Interviewer: What surface does the binder cover?

Designer: A patch of strands and loops on the target, a 3D domain-containing protein from Bacillota. The binder is a nanobody. All structures and binding effects here are model predictions, not experimental findings.

Interviewer: The target sequence is: MGTFKITYYWPGEDQYGHATSTGAYATEGTTIAVDPTVIPYGTEVVIDGHTYVAQDCGGAVKGNVIDIFVESPHMDAYFAEVYMKEE

The starting nanobody, our first working design, is: QVQLVESGGGSVQAGGSLRLSCAASGSNFIINQMGWYRQAPGKQRELVAAINTRGSAGYADFVKGRFTISRDNAKNTVYLQMNSLKPEDTAVYYCKAVAISIVNLDELGPYWGQGTQVTVSS

A model of the two together, with the target as the first chain:
């Protein structure tokens, strides 16, 4: 699927911190936020050998950007090749 | 490039408060995440607090409700309100930002500030 910029996001303190735009419960190791015009919701993708599911979106997550959900703050950014799992 | 300018550090007695600020400047970028790290002499740099694009704050366990991170997206500025300061909080505090260039797709943070000293006396 190409080279993507990888960043991370985490839940806030309120009880809605795991809410996603698709209605899924955000889960570390599974949930990513995407630009749905680039990666449709529900798509399973592989990043660095790990499978994630496109379950969320965000205002800064546009184009070739993926925001990986984590439970604790993680301030990293890097480029990675992203693969569609169905292939 | 994104440049980060920190302010608000200094010396304070134990139990006191300080407010750190970090303003991000530059053109043609979107700030994704902003946060604060600290490094005491002889120790590794450690995360203190971070705030993501959604405004969700996250804190290291040692903060224990004493610090509050906030951001002003219009000014690309992040703040760290530090209350109930302890001598153990003495460190150089670094601002960190993850920024995405809107014109140069090869430009990716993170970007670091120069550091501001916080000294807490007993």
């Amino acid at each position: 699927m190409g080279t993507f910029k990888i960043t991370y996001y985490w839940p806030g303190e309120d009880q809605y911190g795991h809410a996603t735009s698709t209605g899924a419960y955000a889960t570390e190791g599974t949930t990513i936020a995407v630009d749905p015009t680039v990666i449709p919701y529900g798509t399973e993708v592989v990043i660095d050998g790990h499978t994630y599911v496109a379950q969320d979106c965000g205002g800064a997550v546009k184009g070739n950007v993926i925001d990986i959900f984590v439970e604790s703050p993680h301030m990293d950014a890097y480029f990675a090749e992203v693969y569609m799992k169905e292939e | 490039q994104v440049q980060l300018v920190e302010s608000g550090g200094g010396s304070v007695q134990a139990g006191g408060s300080l407010r750190l600020s970090c303003a991000a400047s530059g053109s043609n970028f979107i700030i994704n995440q902003m946060g604060w790290y600290r490094q005491a002499p002889g120790k590794q740099r450690e995360l203190v607090a971070a705030i993501n694009t959604r405004g969700s704050a996250g804190y290291a366990d040692f903060v224990k409700g004493r610090f509050t991170i906030s951001r002003d997206n219009a000014k690309n500025t992040v703040y760290l309100q530090m209350n109930s300061l302890k001598p153990e909080d003495t460190a150089v505090y670094y601002c960190k930002a993850v920024a995405i260039s809107i014109v140069n797709l090869d430009e990716l943070g993170p970007y670091w500030g120069q550091g501001t000293q916080v000294t807490v006396s007993s």

Numbering runs sequentially along each chain, without an antibody scheme. In the first step, what is the net effect of the CDR2 mutations A50->Y and A57->I?

Designer: A large predicted loss, so neither stays. A50 sits against target W10 and M75, while A57 only grazes target W10 and P11. The variant has no reliable pose, but tyrosine plausibly overfills the space alanine occupies.

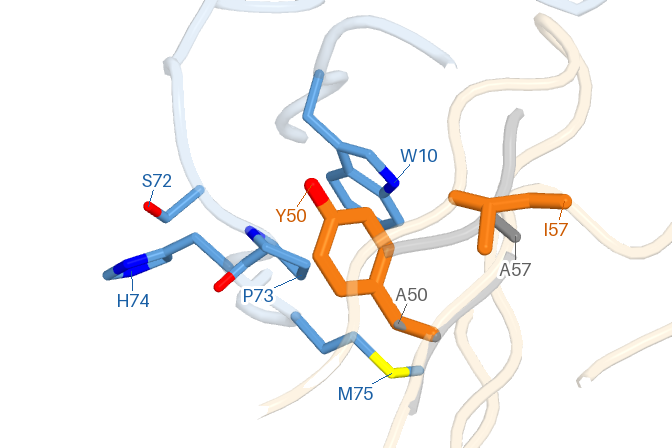
A50->Y and A57->I laid onto the earlier pose near target W10 and M75, with old side chains gray, new ones orange and target residues blue. Throughout, dashed lines are the polar contacts of just the one model drawn; the text follows the consensus of the predictions, so the two can differ.

Interviewer: Do A57->K and, in CDR3, G109->S leave affinity intact?

Designer: Yes, predicted affinity holds. Both positions remain peripheral: lysine brushes target W10, P11 and now E13, and serine, like glycine, skims target A77. The working design is unchanged.

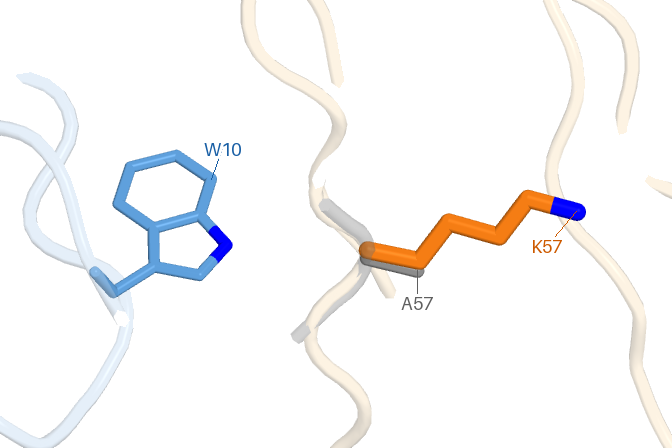
A57->K beside target W10.

Interviewer: How do you rate N32->S in CDR1 with V98->M in CDR3?

Designer: Most likely harmful to modelled binding, so both are dropped. N32 rests on target T7, and V98 on target M75 and A77. Serine may fall short or methionine may crowd, but without a dependable pose the cause stays open.

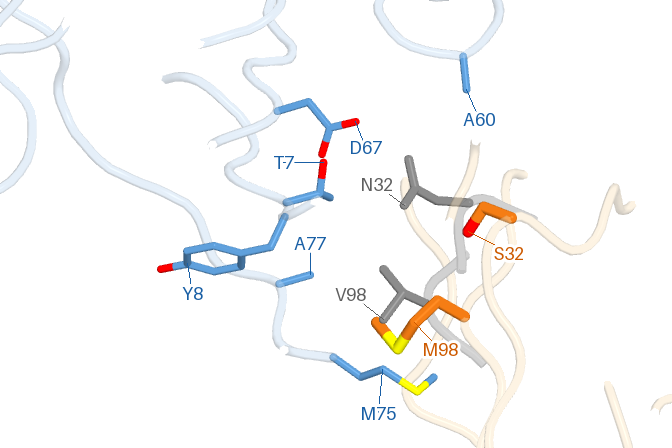
V98->M and N32->S near target T7, M75 and A77.

Interviewer: Is the variant with T53->S and L108->G predicted to bind better?

Designer: No, comparably, and it is not kept. Position 53 in CDR2 loosens against target A60, and position 108 in CDR3 gives up packing against target K5, A77, Y78 and F79. A new hydrogen bond from the binder's A99 backbone to target K5 may compensate.

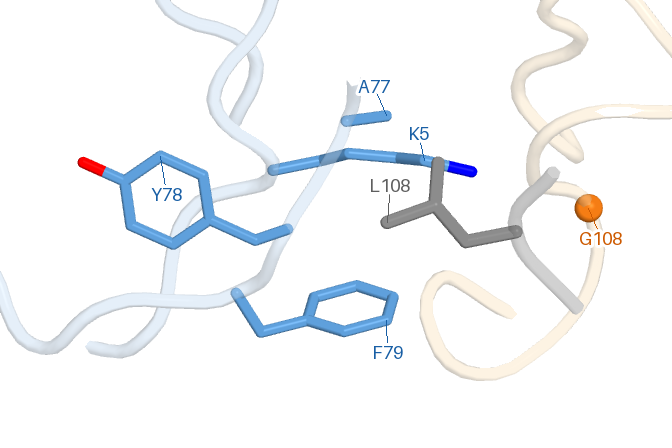
L108->G beside target K5, A77, Y78 and F79.

Interviewer: What is the net effect of K96->R and L108->I in CDR3?

Designer: A predicted loss, so both are discarded. K96 lies against target M75 and hydrogen-bonds to its backbone. The variant cannot be placed confidently. Since position 108 tolerates glycine, I suspect arginine's broader tip fits poorly, though isoleucine's branching could also matter.

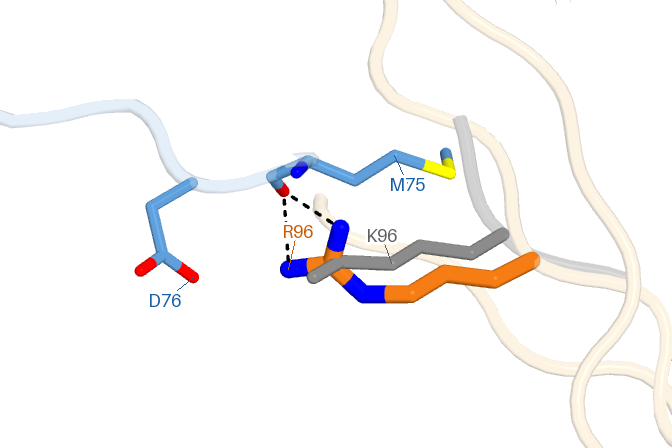
K96->R beside target M75 and D76.

Interviewer: Does affinity survive K96->L, A97->P and L108->T?

Designer: No, predicted affinity drops sharply, and none is kept. No trustworthy pose emerges. Leucine cannot make lysine's side-chain hydrogen bond, proline may distort the binder's backbone near target M75, and threonine offers less nonpolar surface to target Y78 and F79. Any could contribute.

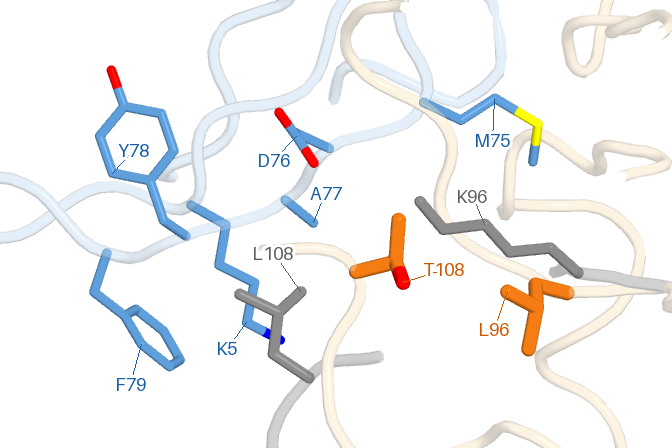
L108->T and K96->L laid onto the earlier pose near target M75, Y78 and F79.

Interviewer: Rate N52->D with G109->D.

Designer: Most likely neutral in the predictions, and not adopted. Position 52 eases off target W10, and 109 leaves target A77. The binder's R54 trades its links to target D56 and C57 for a hydrogen bond to target W10, against which the binder's S56 now packs. These shifts may cancel.

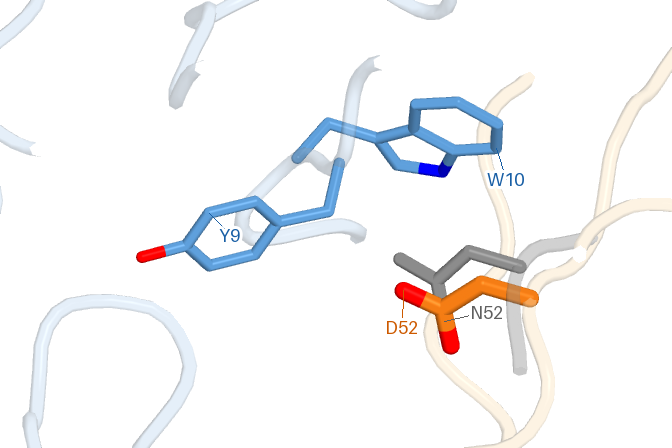
N52->D beside target Y9 and W10.

Interviewer: Is the K96->L and V98->T variant expected to be the better binder?

Designer: No, it is predicted worse and set aside. Its pose is uncertain, but leucine removes a hydrogen-bond donor beside target M75, and threonine puts a hydroxyl into a nonpolar contact. Every K96 replacement so far loses, though never as a lone mutation.

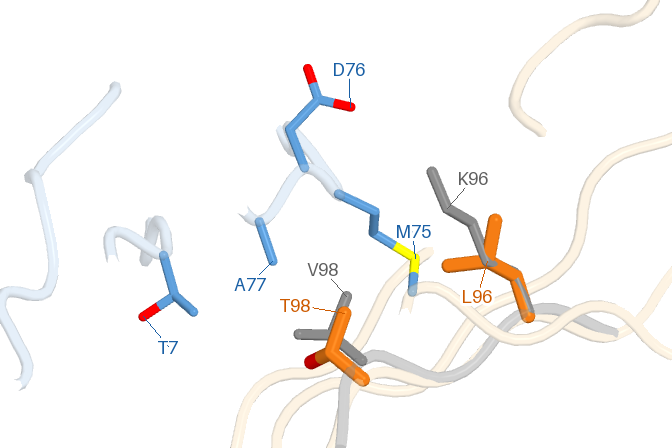
V98->T and K96->L laid onto the earlier pose near target M75 and A77.

Interviewer: What is the net effect of I31->T in CDR1 and P110->E in CDR3?

Designer: A predicted gain, and both enter the working design. Neither old residue steadily touches the target. Now T31 meets target A60, while E110 rests on target A77 and hydrogen-bonds to its backbone. Framework residues Y37 and L47 settle against target M75, and the binder's A99 bonds to target K5. Together these apparently outweigh lost packing at the binder's N32 and Q33 and a lost salt bridge at its R54.

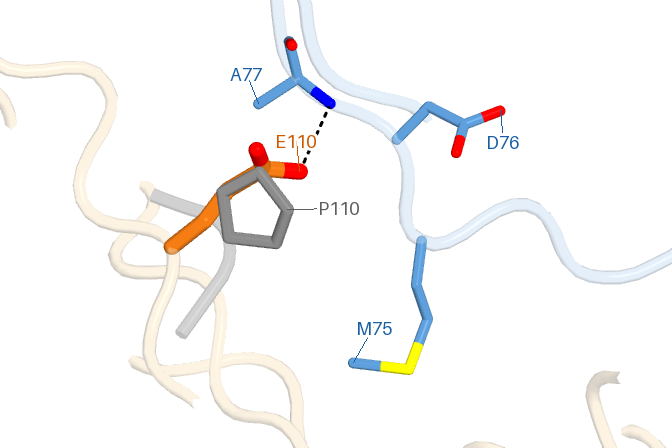
P110->E beside target M75, D76 and A77.

Interviewer: Do R54->K, S56->N and D106->I preserve affinity?

Designer: Yes, computed affinity is about level, and none carries forward. Lysine loses arginine's packing on target Y9 and its bond to target C57. Asparagine swaps a hydrogen bond to target G12 for packing there and on target P11, perhaps compensating. Position 106 grazes target F79 either way.

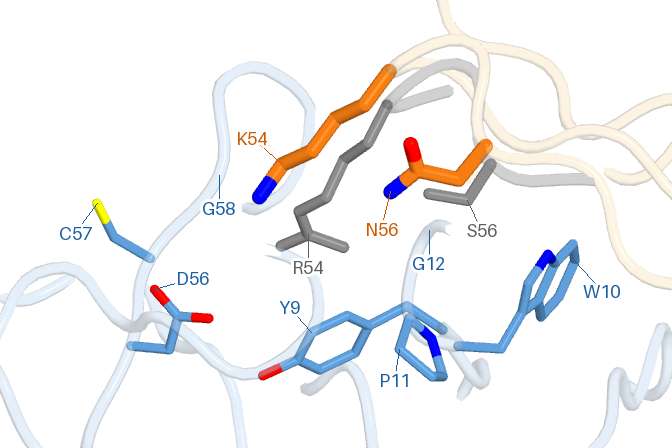
S56->N and R54->K near target Y9, P11, G12 and C57.

Interviewer: How do you rate A57->F, L108->Y and E110->A?

Designer: Harmful, the predictions suggest, so the working design stands. Phenylalanine remains peripheral, and tyrosine keeps leucine's packing while exchanging a bond to target K5 for one to target Y78. Alanine loses glutamate's hold on target A77, a plausible cause, although the binder's I100 and I102 also lose packing.

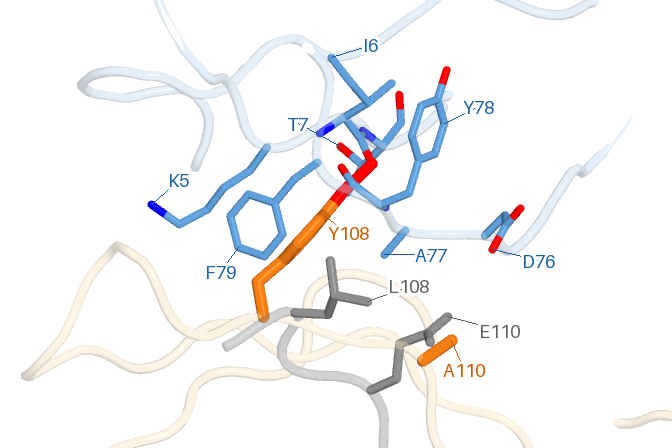
L108->Y and E110->A near target K5, A77, Y78 and F79.

Interviewer: Is the S56->R and L105->P variant predicted to bind better?

Designer: Yes, predicted better, and it becomes the working design. Arginine loses serine's bond to target G12 but keeps the backbone bond to target W10, lies along target P11 and forms a salt bridge with target D14. That charge pairing probably helps. Proline draws back from target F79, while the binder's S101 gains a backbone bond to target K5, so CDR3 may contribute too.

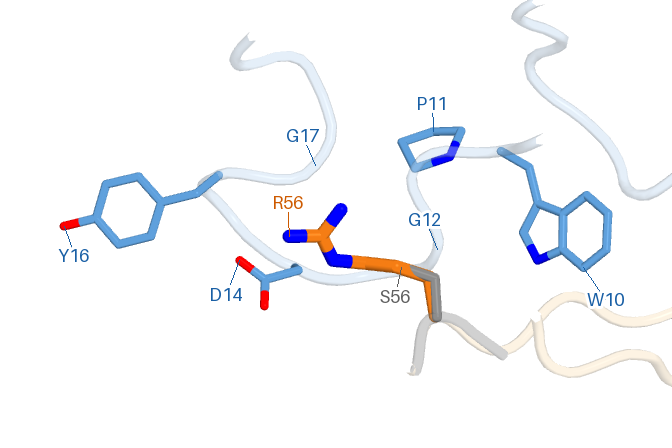
S56->R beside target W10, P11 and D14.

Interviewer: What is the net effect of N52->H, R56->S and S101->Y?

Designer: A loss in modelled binding, so none stays. Histidine replaces asparagine's bond to target W10 with bonds to target Y8 and D67, and tyrosine reaches target K62. But serine gives up target P11 and the salt bridge to target D14, which may cost more than those additions supply.

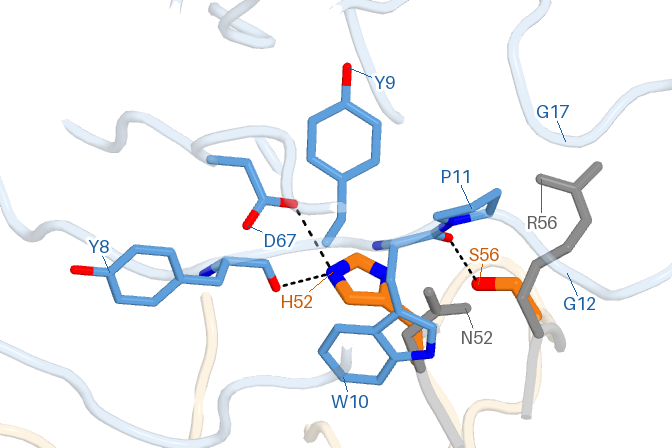
R56->S and N52->H near target Y8, W10, P11 and D67.

Interviewer: Do the CDR1 mutations N28->S and Q33->D leave affinity where it is?

Designer: No, predicted affinity actually rises, and both are kept. Position 28 has no stable target contact before or after. Aspartate loses glutamine's hydrogen bond to target Y8 and only skims target W10. The contacts do not explain this gain.

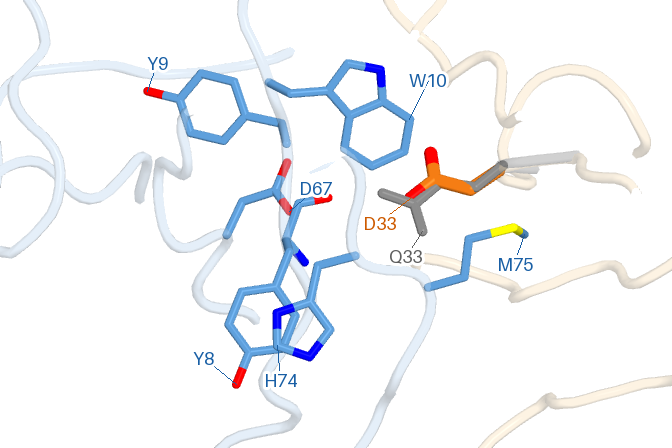
Q33->D beside target Y8, W10 and M75.

Interviewer: Rate R56->G with A99->N.

Designer: Most likely harmful to predicted binding, so neither is adopted. Both positions keep their backbone bonds, to target W10 and K5 respectively. Glycine has no side chain to reach target P11 or D14, which again suggests arginine matters, though CDR3 contacts also shift.

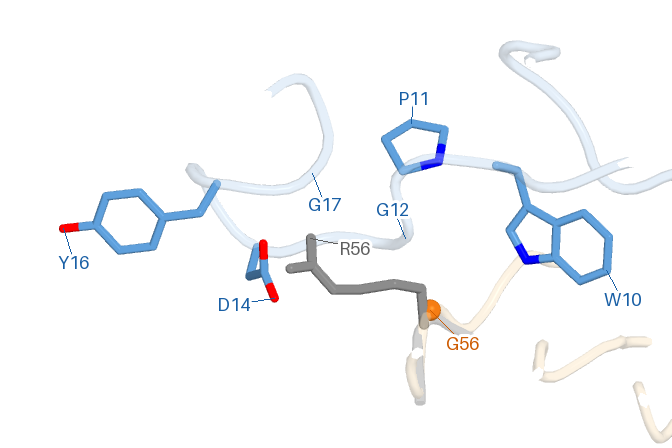
R56->G beside target W10, P11 and D14.

Interviewer: Is the R54->K and R56->K variant expected to bind better?

Designer: No, it is predicted worse, and both arginines stay. K54 pairs with target D56 but abandons target Y9, C57 and D67. K56 retains the salt bridge to target D14 but loses packing there and a hydrogen bond to target P11. Charge alone seems insufficient: arginine's flat tip offers more surface and more donors. Still, R54->K appears in an earlier neutral step, so it need not be the cause.

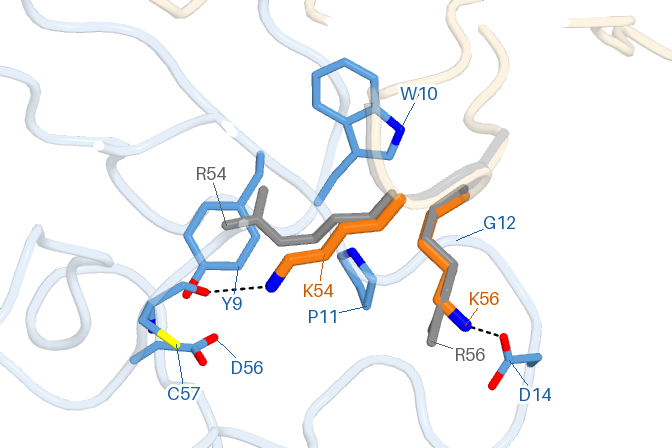
R56->K and R54->K near target Y9, P11, D14 and D56.

Interviewer: What is the net effect of I100->V, S101->Y and D106->F in CDR3?

Designer: A predicted gain, and all three join the working design. Valine keeps isoleucine's contacts with target T7 and A60. Tyrosine gives up a backbone bond to target K5 but lies against target A60 and K62, and phenylalanine just reaches target F79. The binder's T53 also meets target A60, while its I102 loses packing. Fuller coverage of that target loop may explain the gain, although S101->Y also appears in an earlier losing combination.

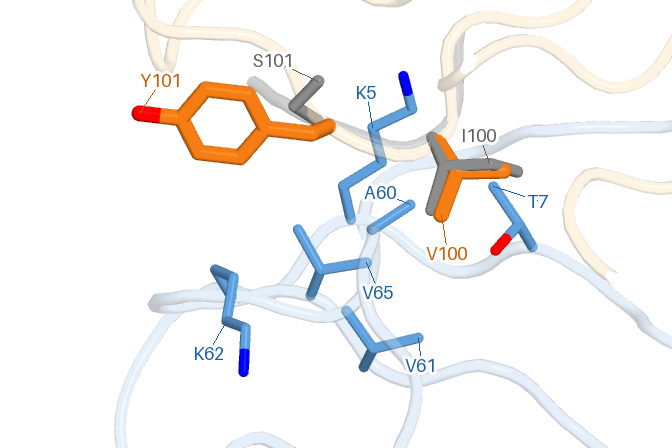
I100->V and S101->Y near target T7, A60 and K62.

Interviewer: Do G35->K in CDR1 and Y101->S leave affinity intact?

Designer: No, predicted affinity falls steeply, and both are rejected. There is no convincing pose. Serine removes the ring lying against target A60 and K62, but earlier working designs accommodate it. I therefore suspect lysine, which puts a long, charged chain where glycine just touches target M75.

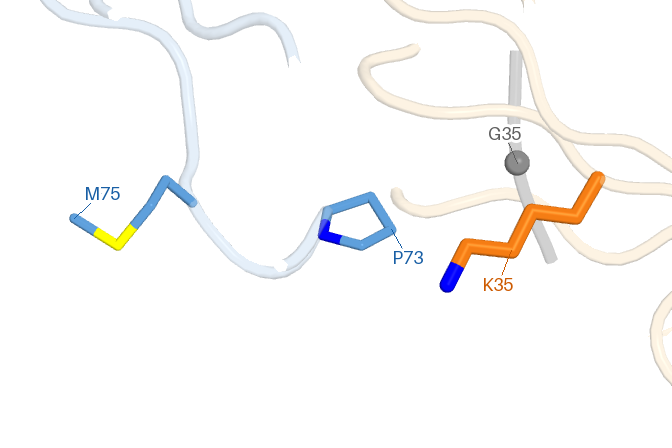
G35->K beside target P73 and M75.

Interviewer: Which design comes out best overall?

Designer: The one carrying N28->S, I31->T, Q33->D, S56->R, I100->V, S101->Y, L105->P, D106->F and P110->E. It is predicted to bind far better than the start, with a confidently modelled interface.

Its sequence is: QVQLVESGGGSVQAGGSLRLSCAASGSSFITNDMGWYRQAPGKQRELVAAINTRGRAGYADFVKGRFTISRDNAKNTVYLQMNSLKPEDTAVYYCKAVAVYIVNPFELGEYWGQGTQVTVSS

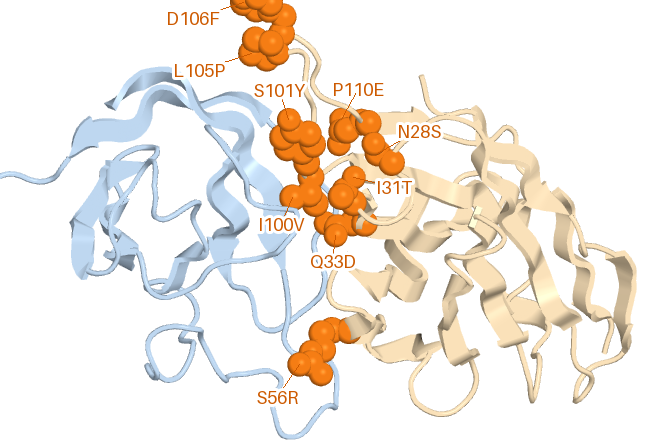
The final complex, with the target pale blue, the binder pale orange and side chains that differ from the start as orange spheres.

Interviewer: So what does this target want from a binder?

Designer: The predictions favor small residues at binder positions 35 and 50, with Y37, L47, K96 and V98 gathered around target M75. In CDR2 they favor arginine at 56, reaching target P11 and D14, alongside N52 against target W10 and R54 against target Y9 and D67. Around target A60 they favor compact side chains at 31 and 100 and an aromatic ring at 101, and against target A77, glutamate at 110. Binder positions 57 and 109 seem to matter less.

They disfavor bulk at 35 or 50, and replacing K96, V98 or R56. Because every step combines mutations, each of these preferences remains an inference.